Fitting a helical minibinder to a DUF1801 domain

How can a binder cover an exposed indole ring while satisfying the charged groups around it? That is the problem posed by this DUF1801 domain-containing protein from Alteromonadales, where a loop tryptophan lies near arginines, lysines and a histidine. Burying nonpolar surface generally pays, but stripping water from a charge is costly unless a partner replaces it.

The target: MTNTHLLTASWDHYPSAAKAYLLALTQLIYEVASEQQFGEVAASLKWGQVSFTVKGGSSVRLDWTINAPEQVALYFICHTRLVDTFKQLYGEQLILQGNRAIILPLTQPIPINILRHSIKLTFSYQRIKHLPLLGC

The starting binder, of 81 residues: SSFFSDEDFEDLIEDFVEVMKNRGRAYSRAELRKMGKEGLEELYEEGLADGLSEEELKALVDYYVDLFVEVVLERQRKLFQ

Predicted starting complex, target first:
Amino acid sequence: MTNTHLLTASWDHYPSAAKAYLLALTQLIYEVASEQQFGEVAASLKWGQVSFTVKGGSSVRLDWTINAPEQVALYFICHTRLVDTFKQLYGEQLILQGNRAIILPLTQPIPINILRHSIKLTFSYQRIKHLPLLGC
Amino acid sequence: SSFFSDEDFEDLIEDFVEVMKNRGRAYSRAELRKMGKEGLEELYEEGLADGLSEEELKALVDYYVDLFVEVVLERQRKLFQ
């Protein structure tokens, strides 16, 4: 049993649609890490949220909250400016919150290709952090 | 510009406060200290990769962990009164 399974059990008390969406995002994270050969995904709690990272990358956190019940979010470390890069690349196609989050309404399908690229950038962070617009 | 600015710290605080508001709960001093140490470990590792000294990074992380705890305790007091 991976550490991920134990951590995502904390979502069991969320609405079923939210939990399903978060699990689909989790699967997408692991798929990107495998396909891009980033190595083992490390899952943990950071700031009270389920967090995923790889060696040489930055982390992404996934959550749902009671006061924003119709959506889930991917959270990124603010000082990386990853969300600023996502805004430049995909700002017309994503709901973004400040320098910290991609917001995903539960009524909309996962934007698969955009999120695959966002996860790839996040997990590449240490290699690309000094490049303008993270190399994009 | 700088490795980790006061503005970066303010963004971290607002991020944590927003999550705390959305979860509807407050945290003890001990919980916040643990969260700060765990969360800022990534900053320490990033600084090492950038060539900053361990001494400077330890001091920086210790400073921001202490500051995180005190700032959040004050913010949550206002939120949950």

Every structure and binding effect here comes from evaluating computer-generated interfaces, and none is measured. Each mutant is built on the best design so far, the incumbent, and compared with it. Target residues are always labelled as such; all others are the binder's.

1. We begin in helix 1 with p.Phe16Lys and p.Arg23Lys. Phe16 rests against target Trp47, while Arg23 pairs with target Asp63 and hydrogen-bonds to the backbone of target Gly48. Our model suggests that these swaps greatly hinder recognition. No reliable pose emerges. Lysine is probably a poor cover for an indole, and it offers fewer hydrogen bonds than arginine.

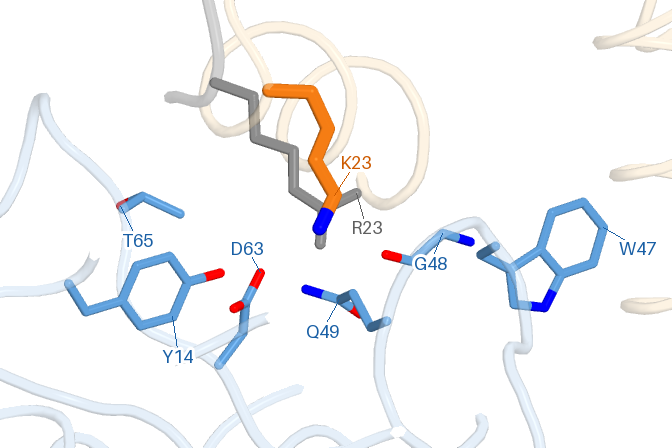
Swap p.Arg23Lys, overlaid on the earlier pose near target Gly48 and Asp63, with the old side chain gray, the new one orange and target residues blue. Here and below, any dashes link polar atoms that lie close in one sampled model; the text follows the consensus of the predictions, so the two can differ.

2. Next come p.Asp11Phe, p.Glu42Trp and p.Phe68Val. Asp11 touches target Cys78, Glu42 in helix 2 hydrogen-bonds to target Ser58 and Ser59, and Phe68 in helix 3 meets target Trp47. Assuming the binder acquires all three, the predicted complex is far less stable. Its arrangement is uncertain, but tryptophan plausibly cannot replace a carboxylate that accepts bonds from serines.

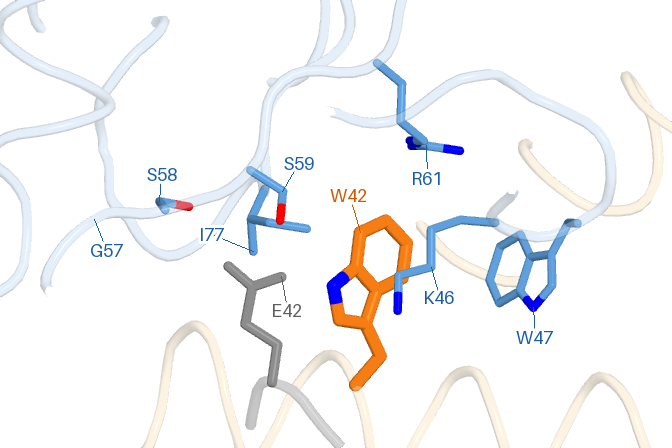
Swap p.Glu42Trp beside target Ser58, Ser59 and Ile77.

3. Val19 contacts target Gln49, and Leu40 and Phe68 contact target Trp47. Swaps p.Val19Ala, p.Leu40Ile and p.Phe68Met: a much worse predicted binder. The model finds no dependable placement. Although each swap stays nonpolar, together they may disturb both the interface and the packing between helices.

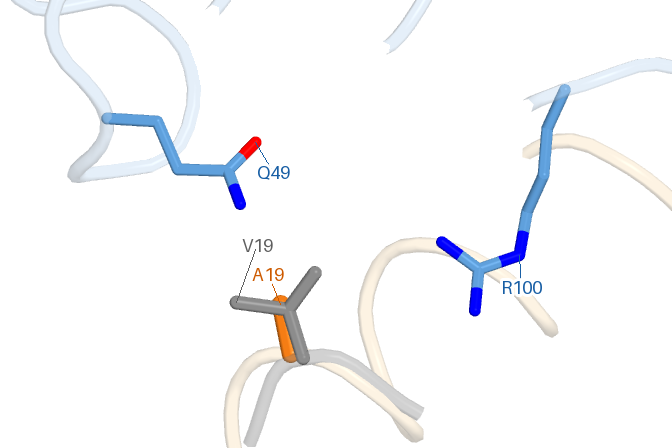
Swap p.Val19Ala, overlaid on the earlier pose near target Gln49 and Arg100.

4. Swaps p.Asp15Lys and p.Phe16Met replace the salt-bridge partner of target Arg61 and Arg100 and a ring lying against target Trp47. Our model suggests that they severely impair recognition. The binding mode is unresolved; repulsion between lysine and the two arginines is a likely cause.

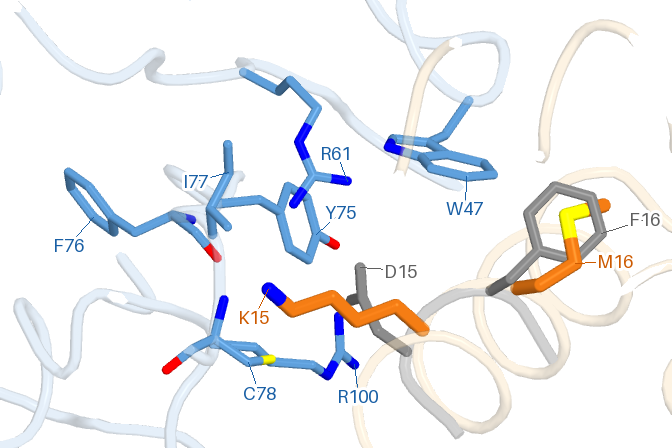
Swaps p.Asp15Lys and p.Phe16Met, overlaid on the earlier pose near target Trp47, Arg61 and Arg100.

5. The same two positions, facing the arginines and the indole, now take p.Asp15Asn and p.Phe16Tyr. With both, the complex is predicted to be less stable. Asn15 hydrogen-bonds to target Gln49 and Arg100 but no longer engages target Arg61, and Tyr16 only grazes target Trp47. Either loss could be responsible.

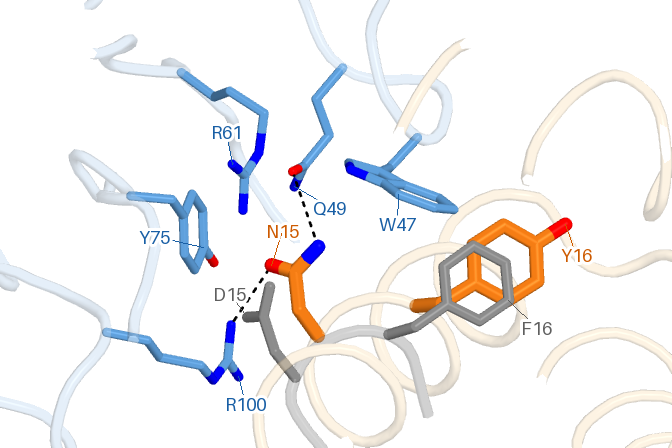
Swaps p.Asp15Asn and p.Phe16Tyr among target Trp47, Gln49, Arg61 and Arg100.

6. Phe3, in the opening loop, brushes target His79; Asp15 bridges the arginines; Glu18 lies along target Arg100. Swaps p.Phe3Thr, p.Asp15Arg and p.Glu18Trp: a far worse binder, by prediction. No pose is trustworthy. As with lysine, a positive charge at position 15 probably repels the target's arginines.

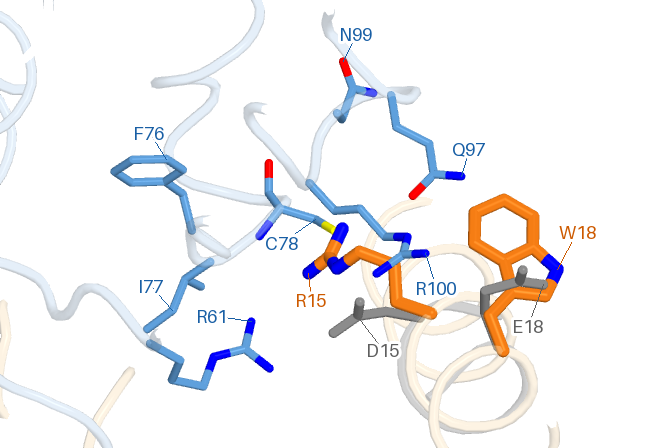
Swaps p.Asp15Arg and p.Glu18Trp, overlaid on the earlier pose near target Arg61 and Arg100.

7. Swaps p.Asp15Tyr and p.Asp50Gln replace acids paired, respectively, with the target's arginines and with target Lys129. Our model suggests that recognition suffers greatly. Tyr15 touches target Trp47, Tyr75 and both arginines and hydrogen-bonds to target Gln49 and Arg61, while Gln50 scarcely reaches the lysine. The added contacts apparently cannot repay the lost salt bridges and a loosened Glu42.

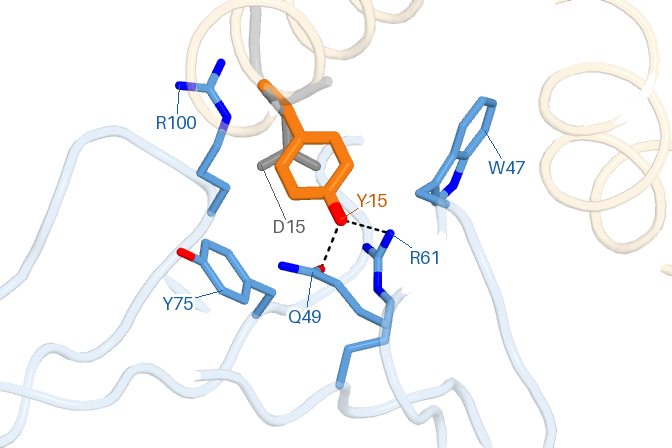
Swap p.Asp15Tyr among target Trp47, Gln49, Arg61, Tyr75 and Arg100.

8. Consider p.Phe4Arg, p.Val19Tyr and p.Gly39Met, whose old residues touch target His79, Gln49 and, faintly, Trp47. Assuming the binder acquires them, the predicted complex is about as stable as before, and the incumbent stays. In a shifted pose, Tyr19 and Met39 both meet target Trp47, but Arg4 has no steady partner, and Arg23 and Glu38 lose hydrogen bonds. Gains and losses seem to cancel.

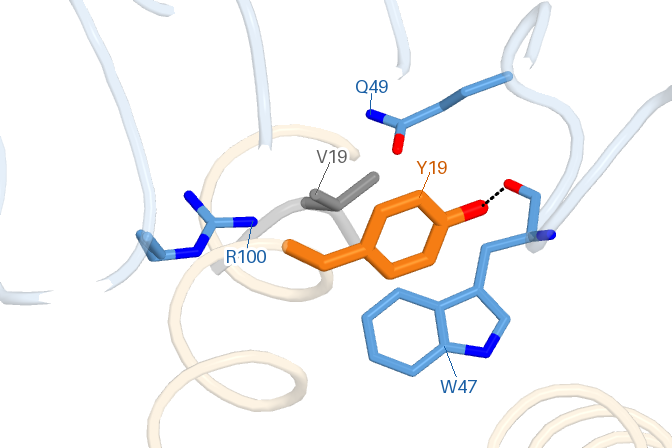
Swap p.Val19Tyr near target Trp47, Gln49 and Arg100.

9. Asn22 lies along the target's Thr65 to Asn67 loop, Glu42 bonds to the target serines, and Glu46 engages target His79, Tyr125 and Lys129. Swaps p.Asn22Asp, p.Glu42Asp and p.Glu46Ala: a worse predicted binder. Asp22 gains a salt bridge to target Arg100, but Asp42 and Ala46 hold no lasting contacts. Helix 2 probably needs the reach of glutamate.

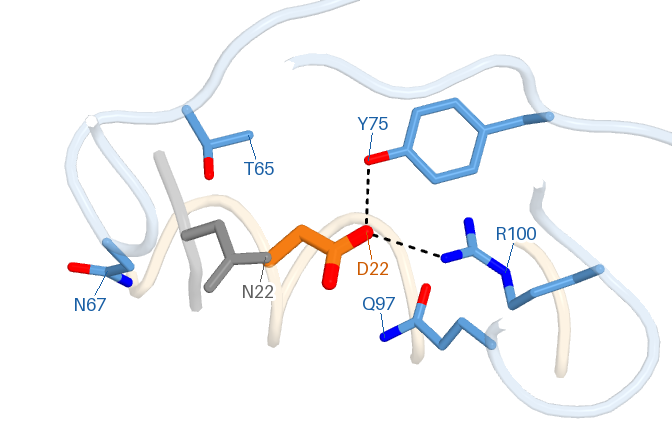
Swap p.Asn22Asp near target Thr65, Asn67 and Arg100.

10. Swaps p.Asp15Ser and p.Met35Ala alter the arginines' partner and a helix 2 residue that skims target Trp47 and Gly48. Our model suggests that they enhance recognition, so this mutant becomes the incumbent. Ser15 hydrogen-bonds to both arginines, Ala35 still skims the indole, and Glu7 now reaches target Cys78 and Asn99. Smaller side chains may let the binder settle better, though neither swap is tested alone.

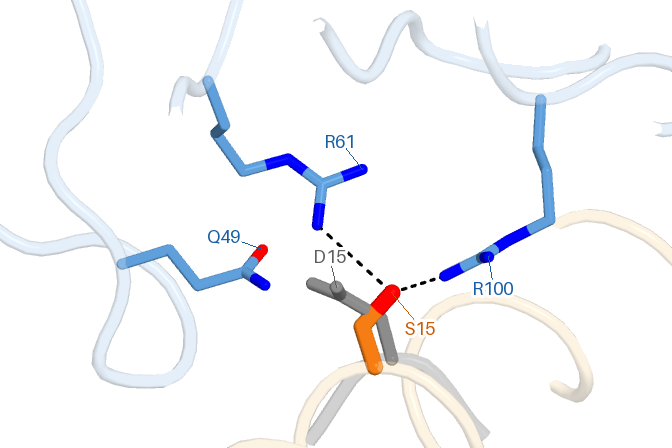
Swap p.Asp15Ser near target Arg61 and Arg100, with the old binder overlaid on the new pose.

11. Glu38 in helix 2 hydrogen-bonds through its backbone to target Lys46. Assuming the binder acquires p.Glu38Lys, the complex is expected to be less stable. Lys38 bonds to the backbone of target Leu45 instead, and Glu41 loses its salt bridge to target Lys46. Placing one lysine near another likely unsettles this edge.

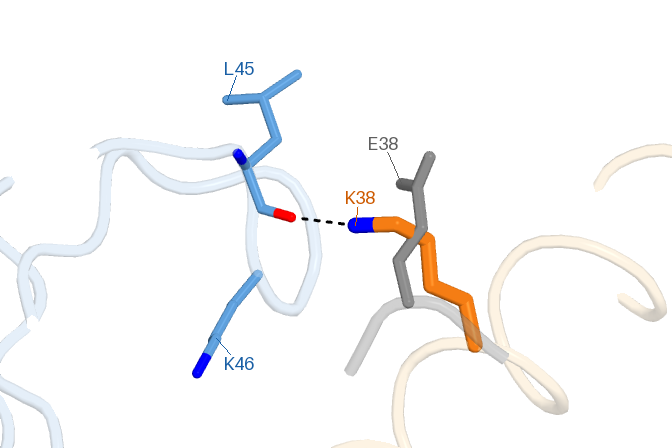
Swap p.Glu38Lys beside target Leu45 and Lys46.

12. In the incumbent, Glu18 hydrogen-bonds to target Tyr75. Swap p.Glu18Gln: a better predicted binder, and the new incumbent. Gln18 keeps that bond, so the contacts do not explain the gain. Perhaps a neutral amide is cheaper to bury.

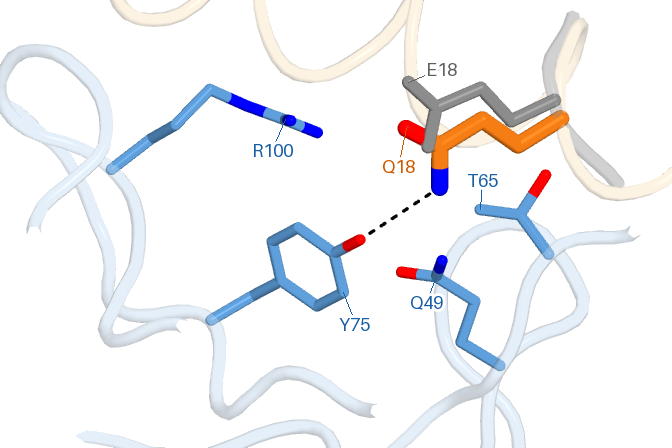
Swap p.Glu18Gln near target Tyr75 and Arg100.

13. Now take p.Glu7Lys, p.Ser15Asp and p.Ser28Thr. Glu7 touches target Cys78 and Asn99, Ser15 bonds to the arginines, and Ser28, in a loop, has no regular partner. Our model suggests that the trio strongly hinders recognition. Asp15 recovers its salt bridges and Thr28 stays free, but Lys7 disengages and Asp8 loses hydrogen bonds to target Cys78 and His79. Charge reversal at position 7 is a plausible, unproven cause.

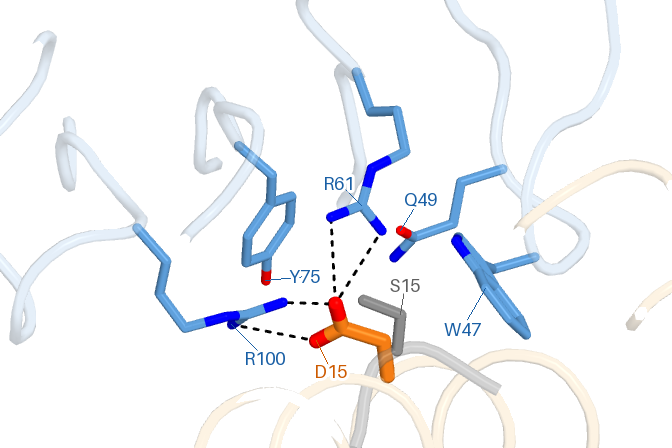
Swap p.Ser15Asp facing target Arg61 and Arg100.

14. Leu12 leans on target Trp47, which Leu40 only just reaches. With p.Leu12Met and p.Leu40Val, the modelled complex is less stable. Both contacts persist, yet Glu38 and Glu41 lose their bonds to target Lys46. The altered shapes may shift helix 2.

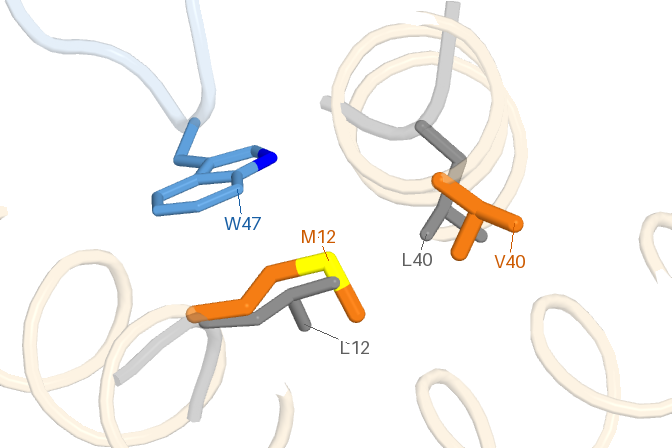
Swaps p.Leu12Met and p.Leu40Val around target Trp47.

15. Phe3 brushes target His79, Arg23 now merely grazes target Ser10 and Gly48, and Glu42 holds target Ser59 and Ile77. Swaps p.Phe3Trp, p.Arg23Leu and p.Glu42Ala: a worse binder in the model. Trp3 adds a backbone hydrogen bond to target His79, but Leu23 finds no partner and Ala42 keeps only faint contacts. Losing the bonds to the serine probably matters.

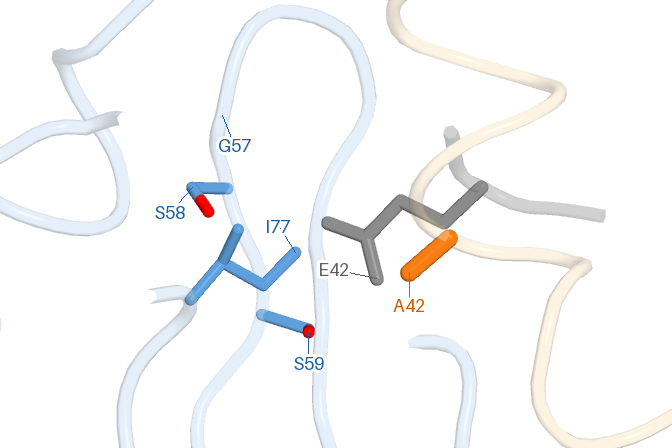
Swap p.Glu42Ala beside target Ser58, Ser59 and Ile77.

16. Helix 1 receives p.Ser15Asp, p.Val19Thr and p.Asn22Asp. Ser15 bonds to the arginines, Val19 touches target Gly48, and Asn22 bonds to target Tyr14 and the backbone of target Trp64 and Ile66. Our model suggests that recognition improves, and this mutant takes over as incumbent. The pose shifts: Asp15 bridges both arginines, Thr19 touches target Trp47 and hydrogen-bonds to target Arg100, and Asp22 pairs with that same arginine. Asp11 also gains target Arg81. Both aspartate swaps appear in losing mutants too, so the benefit likely depends on the combined network.

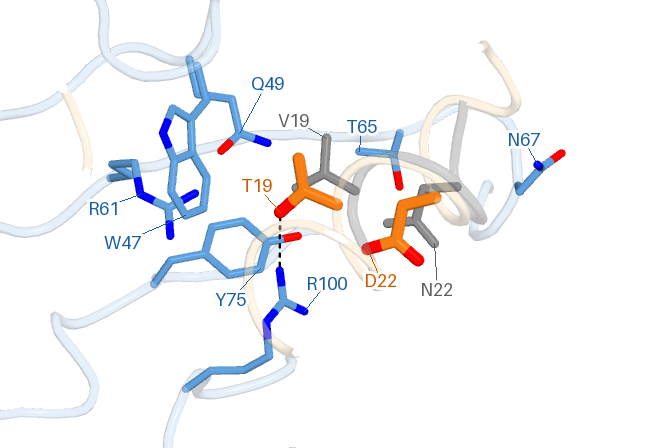
Swaps p.Asn22Asp and p.Val19Thr near target Trp47, Asn67 and Arg100, with the old binder overlaid on the new pose.

17. Swaps p.Leu12Glu and p.Glu42Gln change one residue resting on target Trp47 and another bonded to target Ser58 and Ser59. Assuming the binder acquires both, the predicted complex is much less stable. Glu12 pairs with target Lys46 instead, and Gln42 retains only its contact with target Ile77. One new salt bridge seems poor compensation for the lost nonpolar contact and serine bonds.

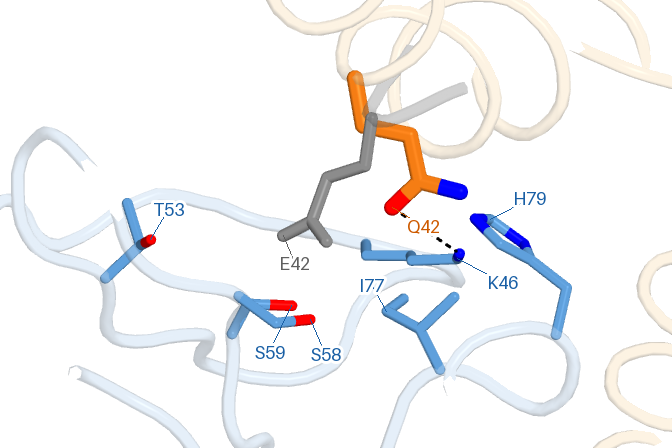
Swap p.Glu42Gln near target Ser58, Ser59 and Ile77.

18. Phe16 meets target Trp47, Glu46 bonds to target His79 and Tyr125, and both Glu46 and Asp50 pair with target Lys129. Swaps p.Phe16Tyr, p.Glu46Asp and p.Asp50Arg: a far worse predicted binder. Tyr16 stays on the indole, but Asp46 and Arg50 lose hold of the target. Shortening one acid and reversing the other's charge probably releases this end of helix 2.

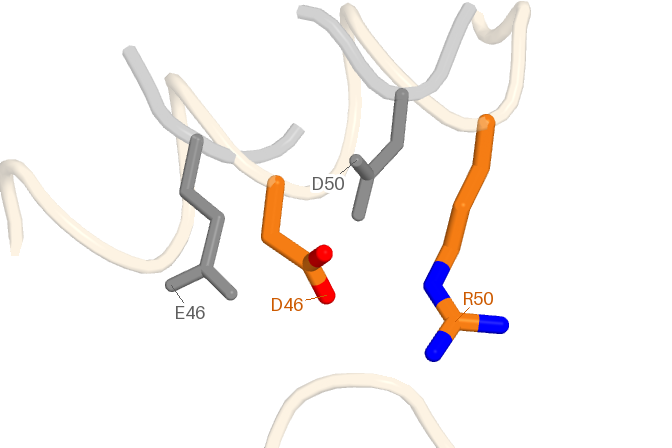
Swaps p.Glu46Asp and p.Asp50Arg, with the old binder overlaid on the new pose and no target residue within drawing range.

The best design overall is mutant 16, predicted to bind far better than the start, with a confidently modelled interface. It carries p.Glu18Gln, p.Val19Thr, p.Asn22Asp and p.Met35Ala, and position 15 has returned to aspartate.

Its sequence: SSFFSDEDFEDLIEDFVQTMKDRGRAYSRAELRKAGKEGLEELYEEGLADGLSEEELKALVDYYVDLFVEVVLERQRKLFQ

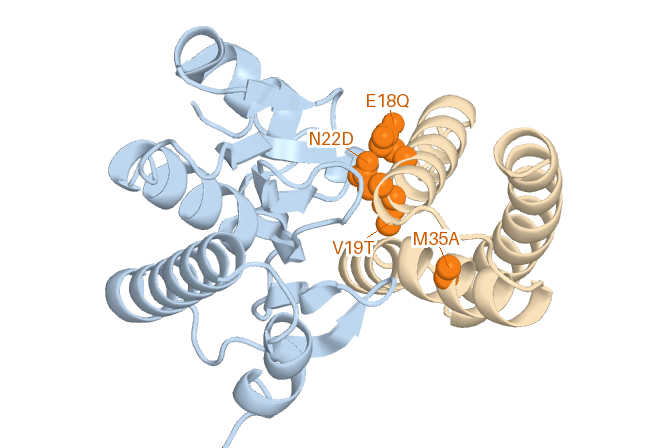
The whole final complex, with the target pale blue, the binder pale orange and side chains that differ from the start as orange spheres.

The predictions favor a nonpolar cover for target Trp47, supplied by Leu12 and Phe16, surrounded by well-placed polar partners. On helix 1, target Arg61 and Arg100 suit a small hydrogen-bond acceptor at position 15, aspartate or serine, with Thr19 and Asp22 completing the best network and neutral glutamine preferred at 18. Acids at 7, 8 and 11 meet target Arg81, and Arg23 answers target Asp63. On helix 2, the model favors full-length glutamates at 42, for the target serines, and at 46, for target His79, Tyr125 and Lys129, backed by Asp50.

The predictions argue against positive charge at 7, 15, 38 or 50, bulk at 15, charge at 12 or 16, and shortening or neutralizing Glu42 and Glu46. Only the swaps at 18 and 38 are tested singly, so the other preferences are inferences from combined changes.